The binder covers a largely helical surface of a helix-turn-helix transcriptional regulator from Vibrionaceae. One side of the site is the nonpolar face of the target's C-terminal helix, and the other is formed by earlier helices and loops that mix nonpolar and charged side chains.

Target sequence: MSRVDPIVYVLRRYRENKGISQDKMSVLTGISVSTIQRIESGRSDMKLSQYRSYLAVLEMSDMDVSIALFSHEFVTEKDVAAMARKFPLRVKQVIVRFLDELADVFKE

The starting design, a three-helix minibinder of 68 residues: SRSYRKIVALLRRFNRDVEEIAEEYDDPGILVGAFAIVYKAMRSMPNPEDRRISLEAFERVMEELRRR

Predicted structure:
Amino acid sequence: MSRVDPIVYVLRRYRENKGISQDKMSVLTGISVSTIQRIESGRSDMKLSQYRSYLAVLEMSDMDVSIALFSHEFVTEKDVAAMARKFPLRVKQVIVRFLDELADVFKE
Amino acid sequence: SRSYRKIVALLRRFNRDVEEIAEEYDDPGILVGAFAIVYKAMRSMPNPEDRRISLEAFERVMEELRRR
Repeated sequence: MSRVDPIVYVLRRYRENKGISQDKMSVLTGISVSTIQRIESGRSDMKLSQYRSYLAVLEMSDMDVSIALFSHEFVTEKDVAAMARKFPLRVKQVIVRFLDELADVFKE
Repeated sequence: SRSYRKIVALLRRFNRDVEEIAEEYDDPGILVGAFAIVYKAMRSMPNPEDRRISLEAFERVMEELRRR
């Protein structure tokens, strides 16, 4: 497995599947070709604005990316768990609170 | 359904909270990863009706976010 972030790997695969070159992606997103090359090779991190630009061009939702992370073709549950271990405490607290509240919805 | 509406509201708040943090860290992995965990938790619910309602609410909120 390369050192590329699982999210970047998913987005690169979808770009390739749609037949969009890095040059064309640069035109469509406004991200320079060199930056796209660095992101997709794992030499630079993808920022939130760049991620959202990719989604818009690829016509994907966050749900589509989240489901793809569980696909055998892209990433494993182990890769997702590794990402979660790196989350700031604030993110973990938000998730736990949501899951507790979700469980409570069905306790009538 | 009351449960459906409650879950939609919880998901909308969850999204606002996670987006705020993802923006502060400039890290889309926070956003995508948090939703992936929640999606997995909903898919793993043992009660099939609870699971169906939860996943319907999740899909509704994701569609709302796509249109933004």

All structures and binding outcomes here are computational predictions from a model's assessment of the interface, not measurements. Each mutant is made from, and compared with, the best design so far, called the incumbent. Residues belong to the binder unless assigned to the target.

The first mutant combines Arg13→Pro, Phe14→Leu and Ile21→Leu in helix 1 with Phe58→Tyr in helix 3. It is neither a better nor a poorer predicted binder, so the starting design remains the incumbent. Pro13 loses a salt bridge to target Glu101, and Leu14 keeps target Phe98 while releasing target Val94 and Ile95. Leu21 still lies against target Arg90 and Val91, and Tyr58 against target Met63.

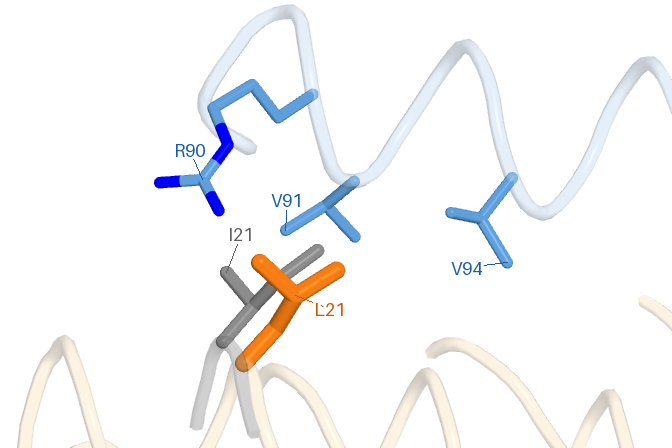
Ile21→Leu beside target Arg90, Val91 and Val94, with the old side chain gray, the new one orange and target residues blue. Here and below, any dashes link polar atoms that lie close in one sampled model; a bond that most other predictions lack is treated as absent in the text.

Val18→Leu in helix 1, with Asp50→Ala, Ser54→Ala and Met62→Ala in helix 3, gives a better predicted binder, which becomes the incumbent. Val18 only grazes target Val94, whereas the longer leucine rests against it. Ala50 and Ala62 retain target Phe106 and Met63, respectively, and Ala54 has no stable partner. Fuller packing and the removal of a charge beside an aromatic ring may both contribute, but no swap can be credited alone.

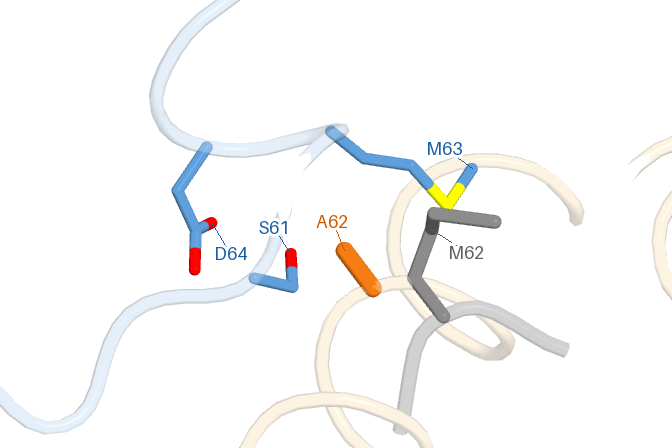
Met62→Ala beside target Ser61, Met63 and Asp64.

Arg13→Ala, in helix 1, is predicted to be harmless but brings no gain, and is not kept. The arginine pairs with target Glu101 but also sits near the positive charge of target Arg97. Alanine removes both the attraction and the repulsion, which may roughly cancel.

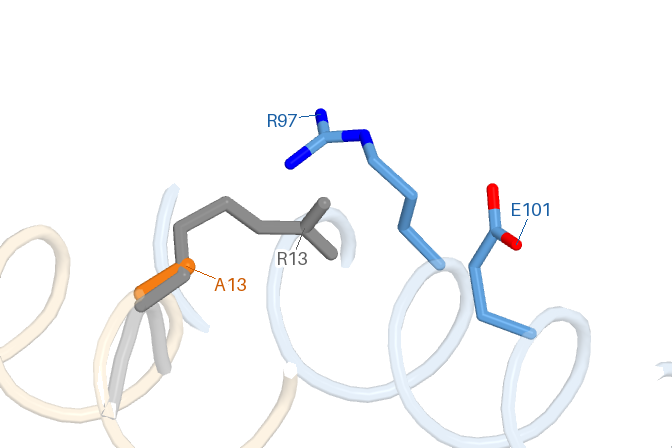
Arg13→Ala with target Arg97 and Glu101.

In helix 2, Leu31→Asp is predicted to be harmful, and the incumbent stands. Both side chains lie against target Asp62, but aspartate brings a negative charge next to that carboxylate. Repulsion is the likely cost, and neighbouring Val32 also loses its packing against target Ser66.

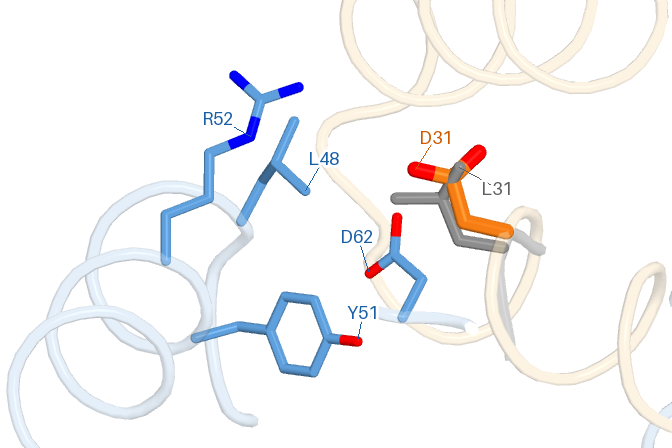
Leu31→Asp among target Leu48, Tyr51, Arg52 and Asp62.

Phe14→Leu on its own yields a better predicted binder and is carried forward. The phenylalanine spans target Val94, Ile95 and Phe98, while leucine settles mainly on target Phe98. The contacts do not explain the gain, although a smaller nonpolar side chain may let the helices fit together more easily. In the first mutant, the accompanying swaps or the different background may have hidden this benefit.

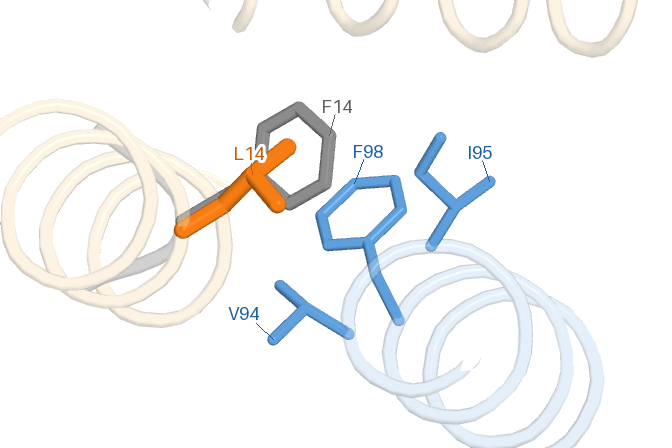
Phe14→Leu facing target Val94, Ile95 and Phe98.

Near the start of helix 1, Ser3→Glu is predicted to be neutral, leaving the incumbent in place. The longer glutamate reaches target Val105 and Phe106, which serine scarcely meets. A charged side chain probably gains little from such nonpolar partners.

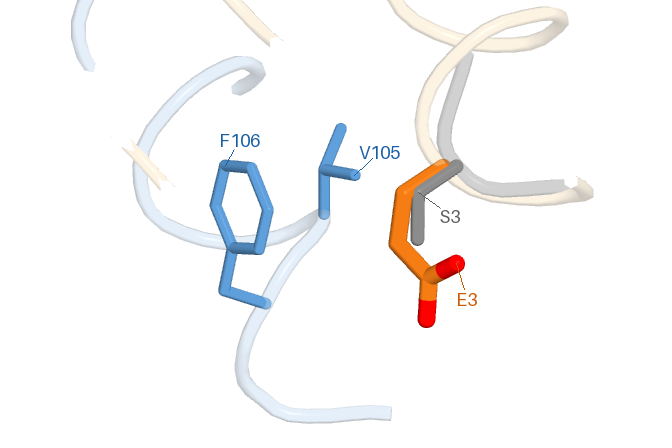
Ser3→Glu near target Val105 and Phe106.

A mutant carrying Asn15→His in helix 1 and Ile37→Val and Lys40→Ala in helix 2 is a better predicted binder and takes over as incumbent. His15 forms a hydrogen bond to target Asp62, which asparagine only brushes. Val37 keeps target Phe87 and exchanges target Ile95 for target Val80. Ala40 stays on target Phe70 but gives up the lysine's salt bridge to target Glu77. The new hydrogen bond or the altered packing may outweigh that loss, though their effects cannot be separated.

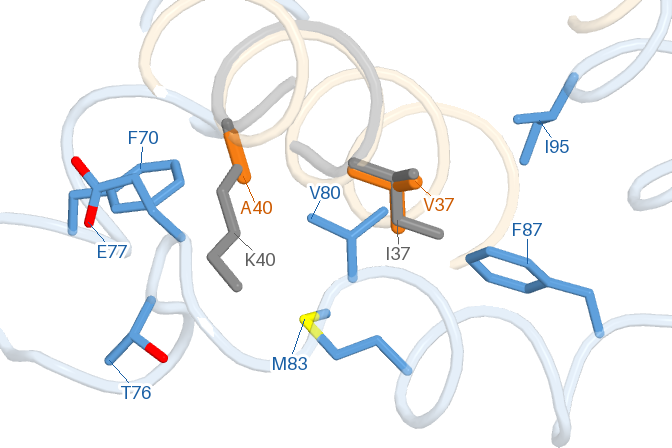
Ile37→Val and Lys40→Ala amid target residues including Phe70, Glu77, Val80, Phe87 and Ile95.

Phe35→Ile, in helix 2, leaves predicted binding about the same and is not adopted. Isoleucine retains target Met63 and adds target Ser66, while contacts elsewhere are both gained and lost. An aromatic ring thus appears dispensable here.

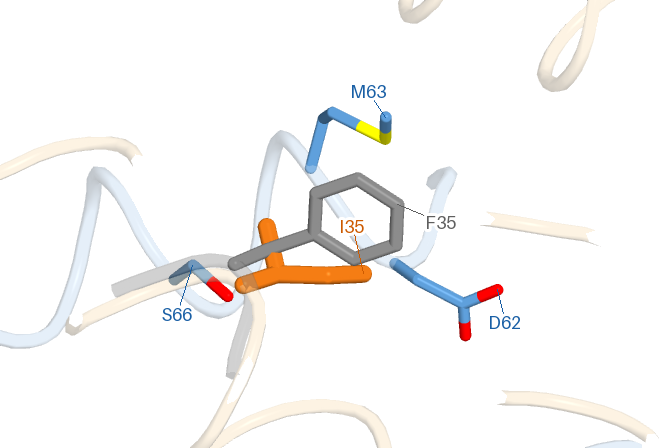
Phe35→Ile beside target Asp62, Met63 and Ser66.

Leu18→Trp in helix 1, Asp26→Val in the following loop and Phe35→Met in helix 2 produce a far poorer predicted binder, which is discarded. Asp26 lies against target Lys47 and hydrogen-bonds to the backbone of target Leu48, and valine does neither. Trp18 reaches target Val91 as well as Val94, but Leu14 and Ile21 lose contacts on that patch and Glu19 loses its salt bridge to target Arg52. Met35 stays on target Met63. A released loop and crowding by the indole ring are both plausible causes.

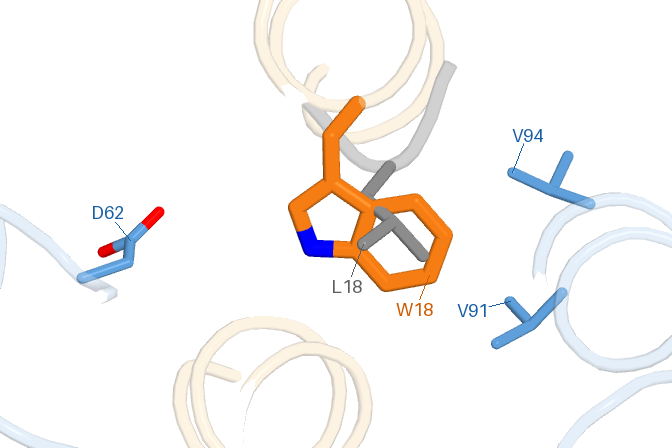
Leu18→Trp with target Asp62, Val91 and Val94.

Together, Ile7→Thr, Leu10→Val and Ala22→Leu in helix 1 and Ala41→Val in helix 2 are predicted to be harmful, and none is kept. The smaller, polar Thr7 largely withdraws from target Leu102, Val105 and Phe106. Val10 keeps target Phe98 and Glu101, and Val41 gains target Leu99. Leu22 still meets target Leu48, but Glu23 loses that residue and Glu19 no longer pairs with target Arg52, so added bulk at position 22 may displace its neighbours.

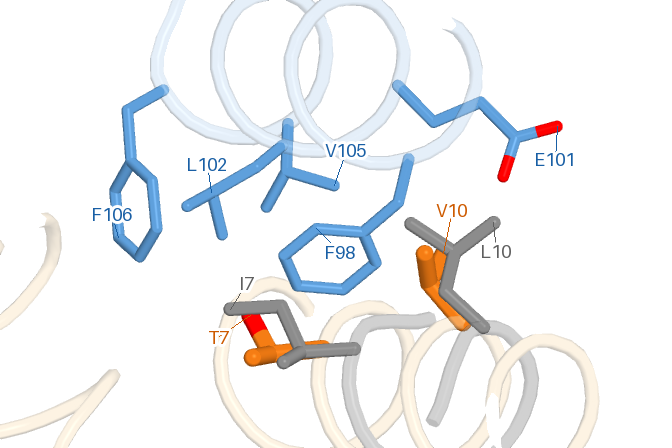
Leu10→Val and Ile7→Thr along target Phe98, Glu101, Leu102, Val105 and Phe106.

With Ile21→Asp in helix 1 and Tyr39→Val, Met42→Trp and Arg43→Val in helix 2, the design is a poorer predicted binder, and the incumbent holds. Asp21 gains a salt bridge to target Arg90. However, Val39 loses target Ile67, Trp42 lacks methionine's contacts with target Phe98 and Leu102, and Val43 cannot pair with target Glu77 as arginine does. The losses along helix 2 may outweigh the new charge pair.

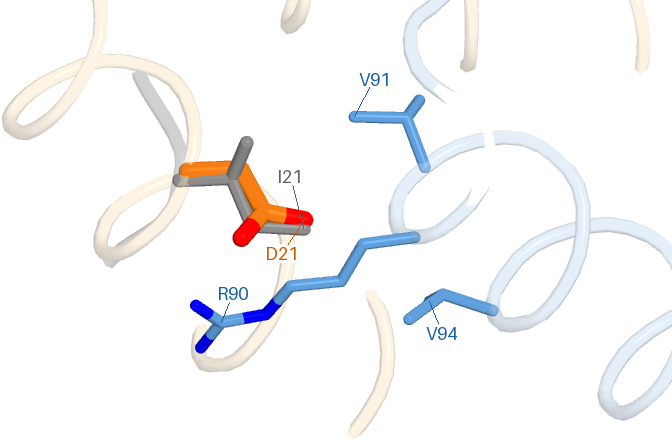
Ile21→Asp beside target Arg90, Val91 and Val94.

Lys6→Tyr, Ile7→Pro and Ala22→Leu in helix 1, with Leu65→Phe in helix 3, are predicted to be harmful as a set and are dropped. Tyr6 keeps target Val105, and Phe65 shifts from target Ser61 to target Met63. Pro7 loses target Phe106 and, lacking a backbone amide hydrogen, may disturb the helix. Leu22 only skims target Leu48, while Glu23 parts from both target Leu48 and Arg52, again suggesting limited room at position 22.

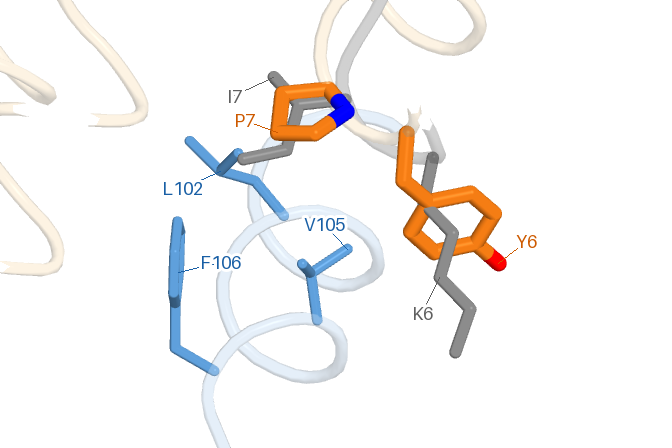
Ile7→Pro and Lys6→Tyr near target Leu102, Val105 and Phe106.

Combining Leu14→Phe and Ile21→Tyr in helix 1 with Val32→Met and Ala34→Phe in helix 2 gives a much poorer predicted binder, so the incumbent stays. All three new rings meet target Val94, which suggests overcrowding, and the swap at position 14 reverses an earlier gain. Met32 preserves the backbone hydrogen bond to target Ser66 and reaches target Met83, but loses target Tyr51. Broader contact need not mean a better fit.

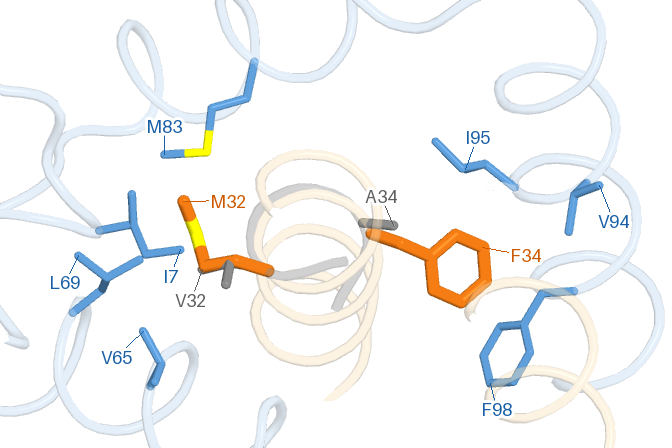
Val32→Met and Ala34→Phe with target Ile7, Val65, Leu69, Met83, Val94, Ile95 and Phe98.

Glu23→Arg in helix 1, alongside Phe35→Met, Val38→Ile and Ala40→Ser in helix 2, makes a poorer predicted binder that is set aside. Arg23 loses the salt bridge to target Arg52 and most of its contact with target Leu48. Met35 retains target Met63, Ile38 adds target Leu99, and Ser40 hydrogen-bonds to target Glu77. The charge reversal is a plausible cause, although Met35 appears in an earlier poorer mutant and cannot be excluded.

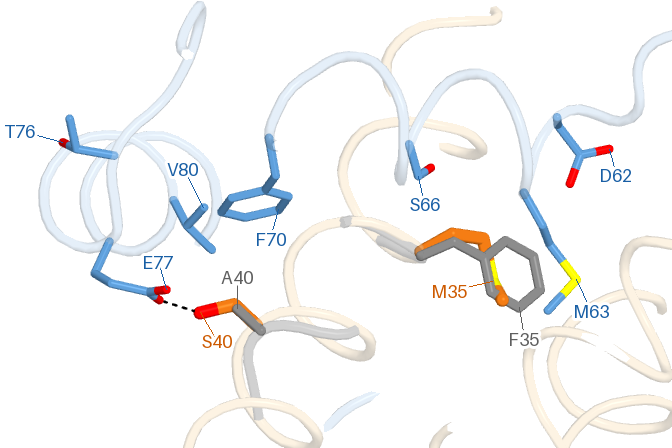
Ala40→Ser and Phe35→Met amid target residues including Met63, Phe70, Glu77 and Val80.

Ile7→Asp, Leu11→Val and Glu23→Phe in helix 1, with Gly29→Phe in helix 2, are predicted to be harmless overall but do not displace the incumbent. Asp7 all but leaves its nonpolar patch, while Val11 keeps target Phe98. Phe23 holds target Leu48 without the salt bridge to target Arg52. Phe29 settles against target Ile7, Met83 and Phe87, where glycine offers almost nothing. This packing may offset the losses, or the lost contacts may matter less than they appear to.

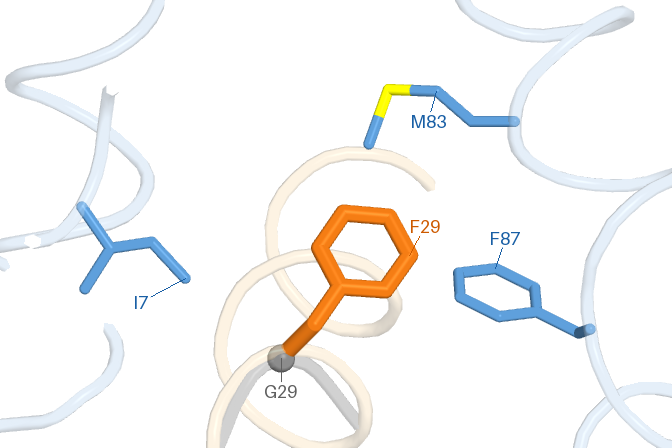
Gly29→Phe among target Ile7, Met83 and Phe87.

Tyr25→Arg in helix 1, with Arg60→Phe and Ala62→Arg in helix 3, gives a comparable predicted binder, and the incumbent is retained. Arg25 rests on target Pro88 as tyrosine does, and neither residue at position 60 engages the target steadily. Arg62 adds a salt bridge to target Asp64 and a backbone hydrogen bond to target Ser61. The contacts do not explain why no gain follows.

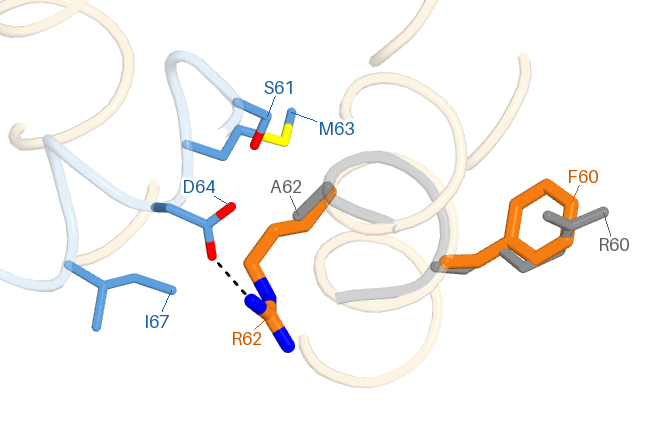
Ala62→Arg and Arg60→Phe with target Ser61, Met63, Asp64 and Ile67.

The best design overall is a far better predicted binder than the start. It carries Phe14→Leu, Asn15→His, Val18→Leu, Ile37→Val, Lys40→Ala, Asp50→Ala, Ser54→Ala and Met62→Ala.

Its sequence: SRSYRKIVALLRRLHRDLEEIAEEYDDPGILVGAFAVVYAAMRSMPNPEARRIALEAFERVAEELRRR

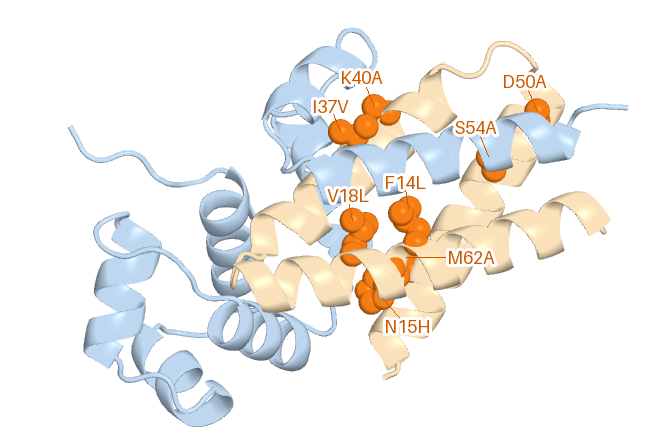
The whole final complex, with the target pale blue, the binder pale orange and side chains that differ from the start as orange spheres.

Against this target, the predictions favor nonpolar side chains of moderate size along the target's C-terminal helix. Leu10, Leu11, Leu14, Leu18 and Ile21, together with Ala34, Val38 and Met42, cover the face from target Val91 to Leu102, and leucine over phenylalanine at position 14 is the one gain traced to a single swap. Across the rest of the site, the favored design seats Val32 among target Ile7, Tyr51, Val65 and Leu69, with compact Val37 and Ala40 nearby. Its polar anchors include His15 at target Asp62, Asp26 at the backbone of target Leu48, and glutamates facing target Arg52.

The predictions disfavor a negative charge at position 31, beside target Asp62. Less certainly, because the swaps come in groups, they disfavor large rings crowded around target Val94, bulk at positions 22 and 42, proline at position 7, arginine at position 23 and loss of the loop's hydrogen bond. They favor side chains that suit the available space, and an added contact or salt bridge does not reliably improve predicted binding.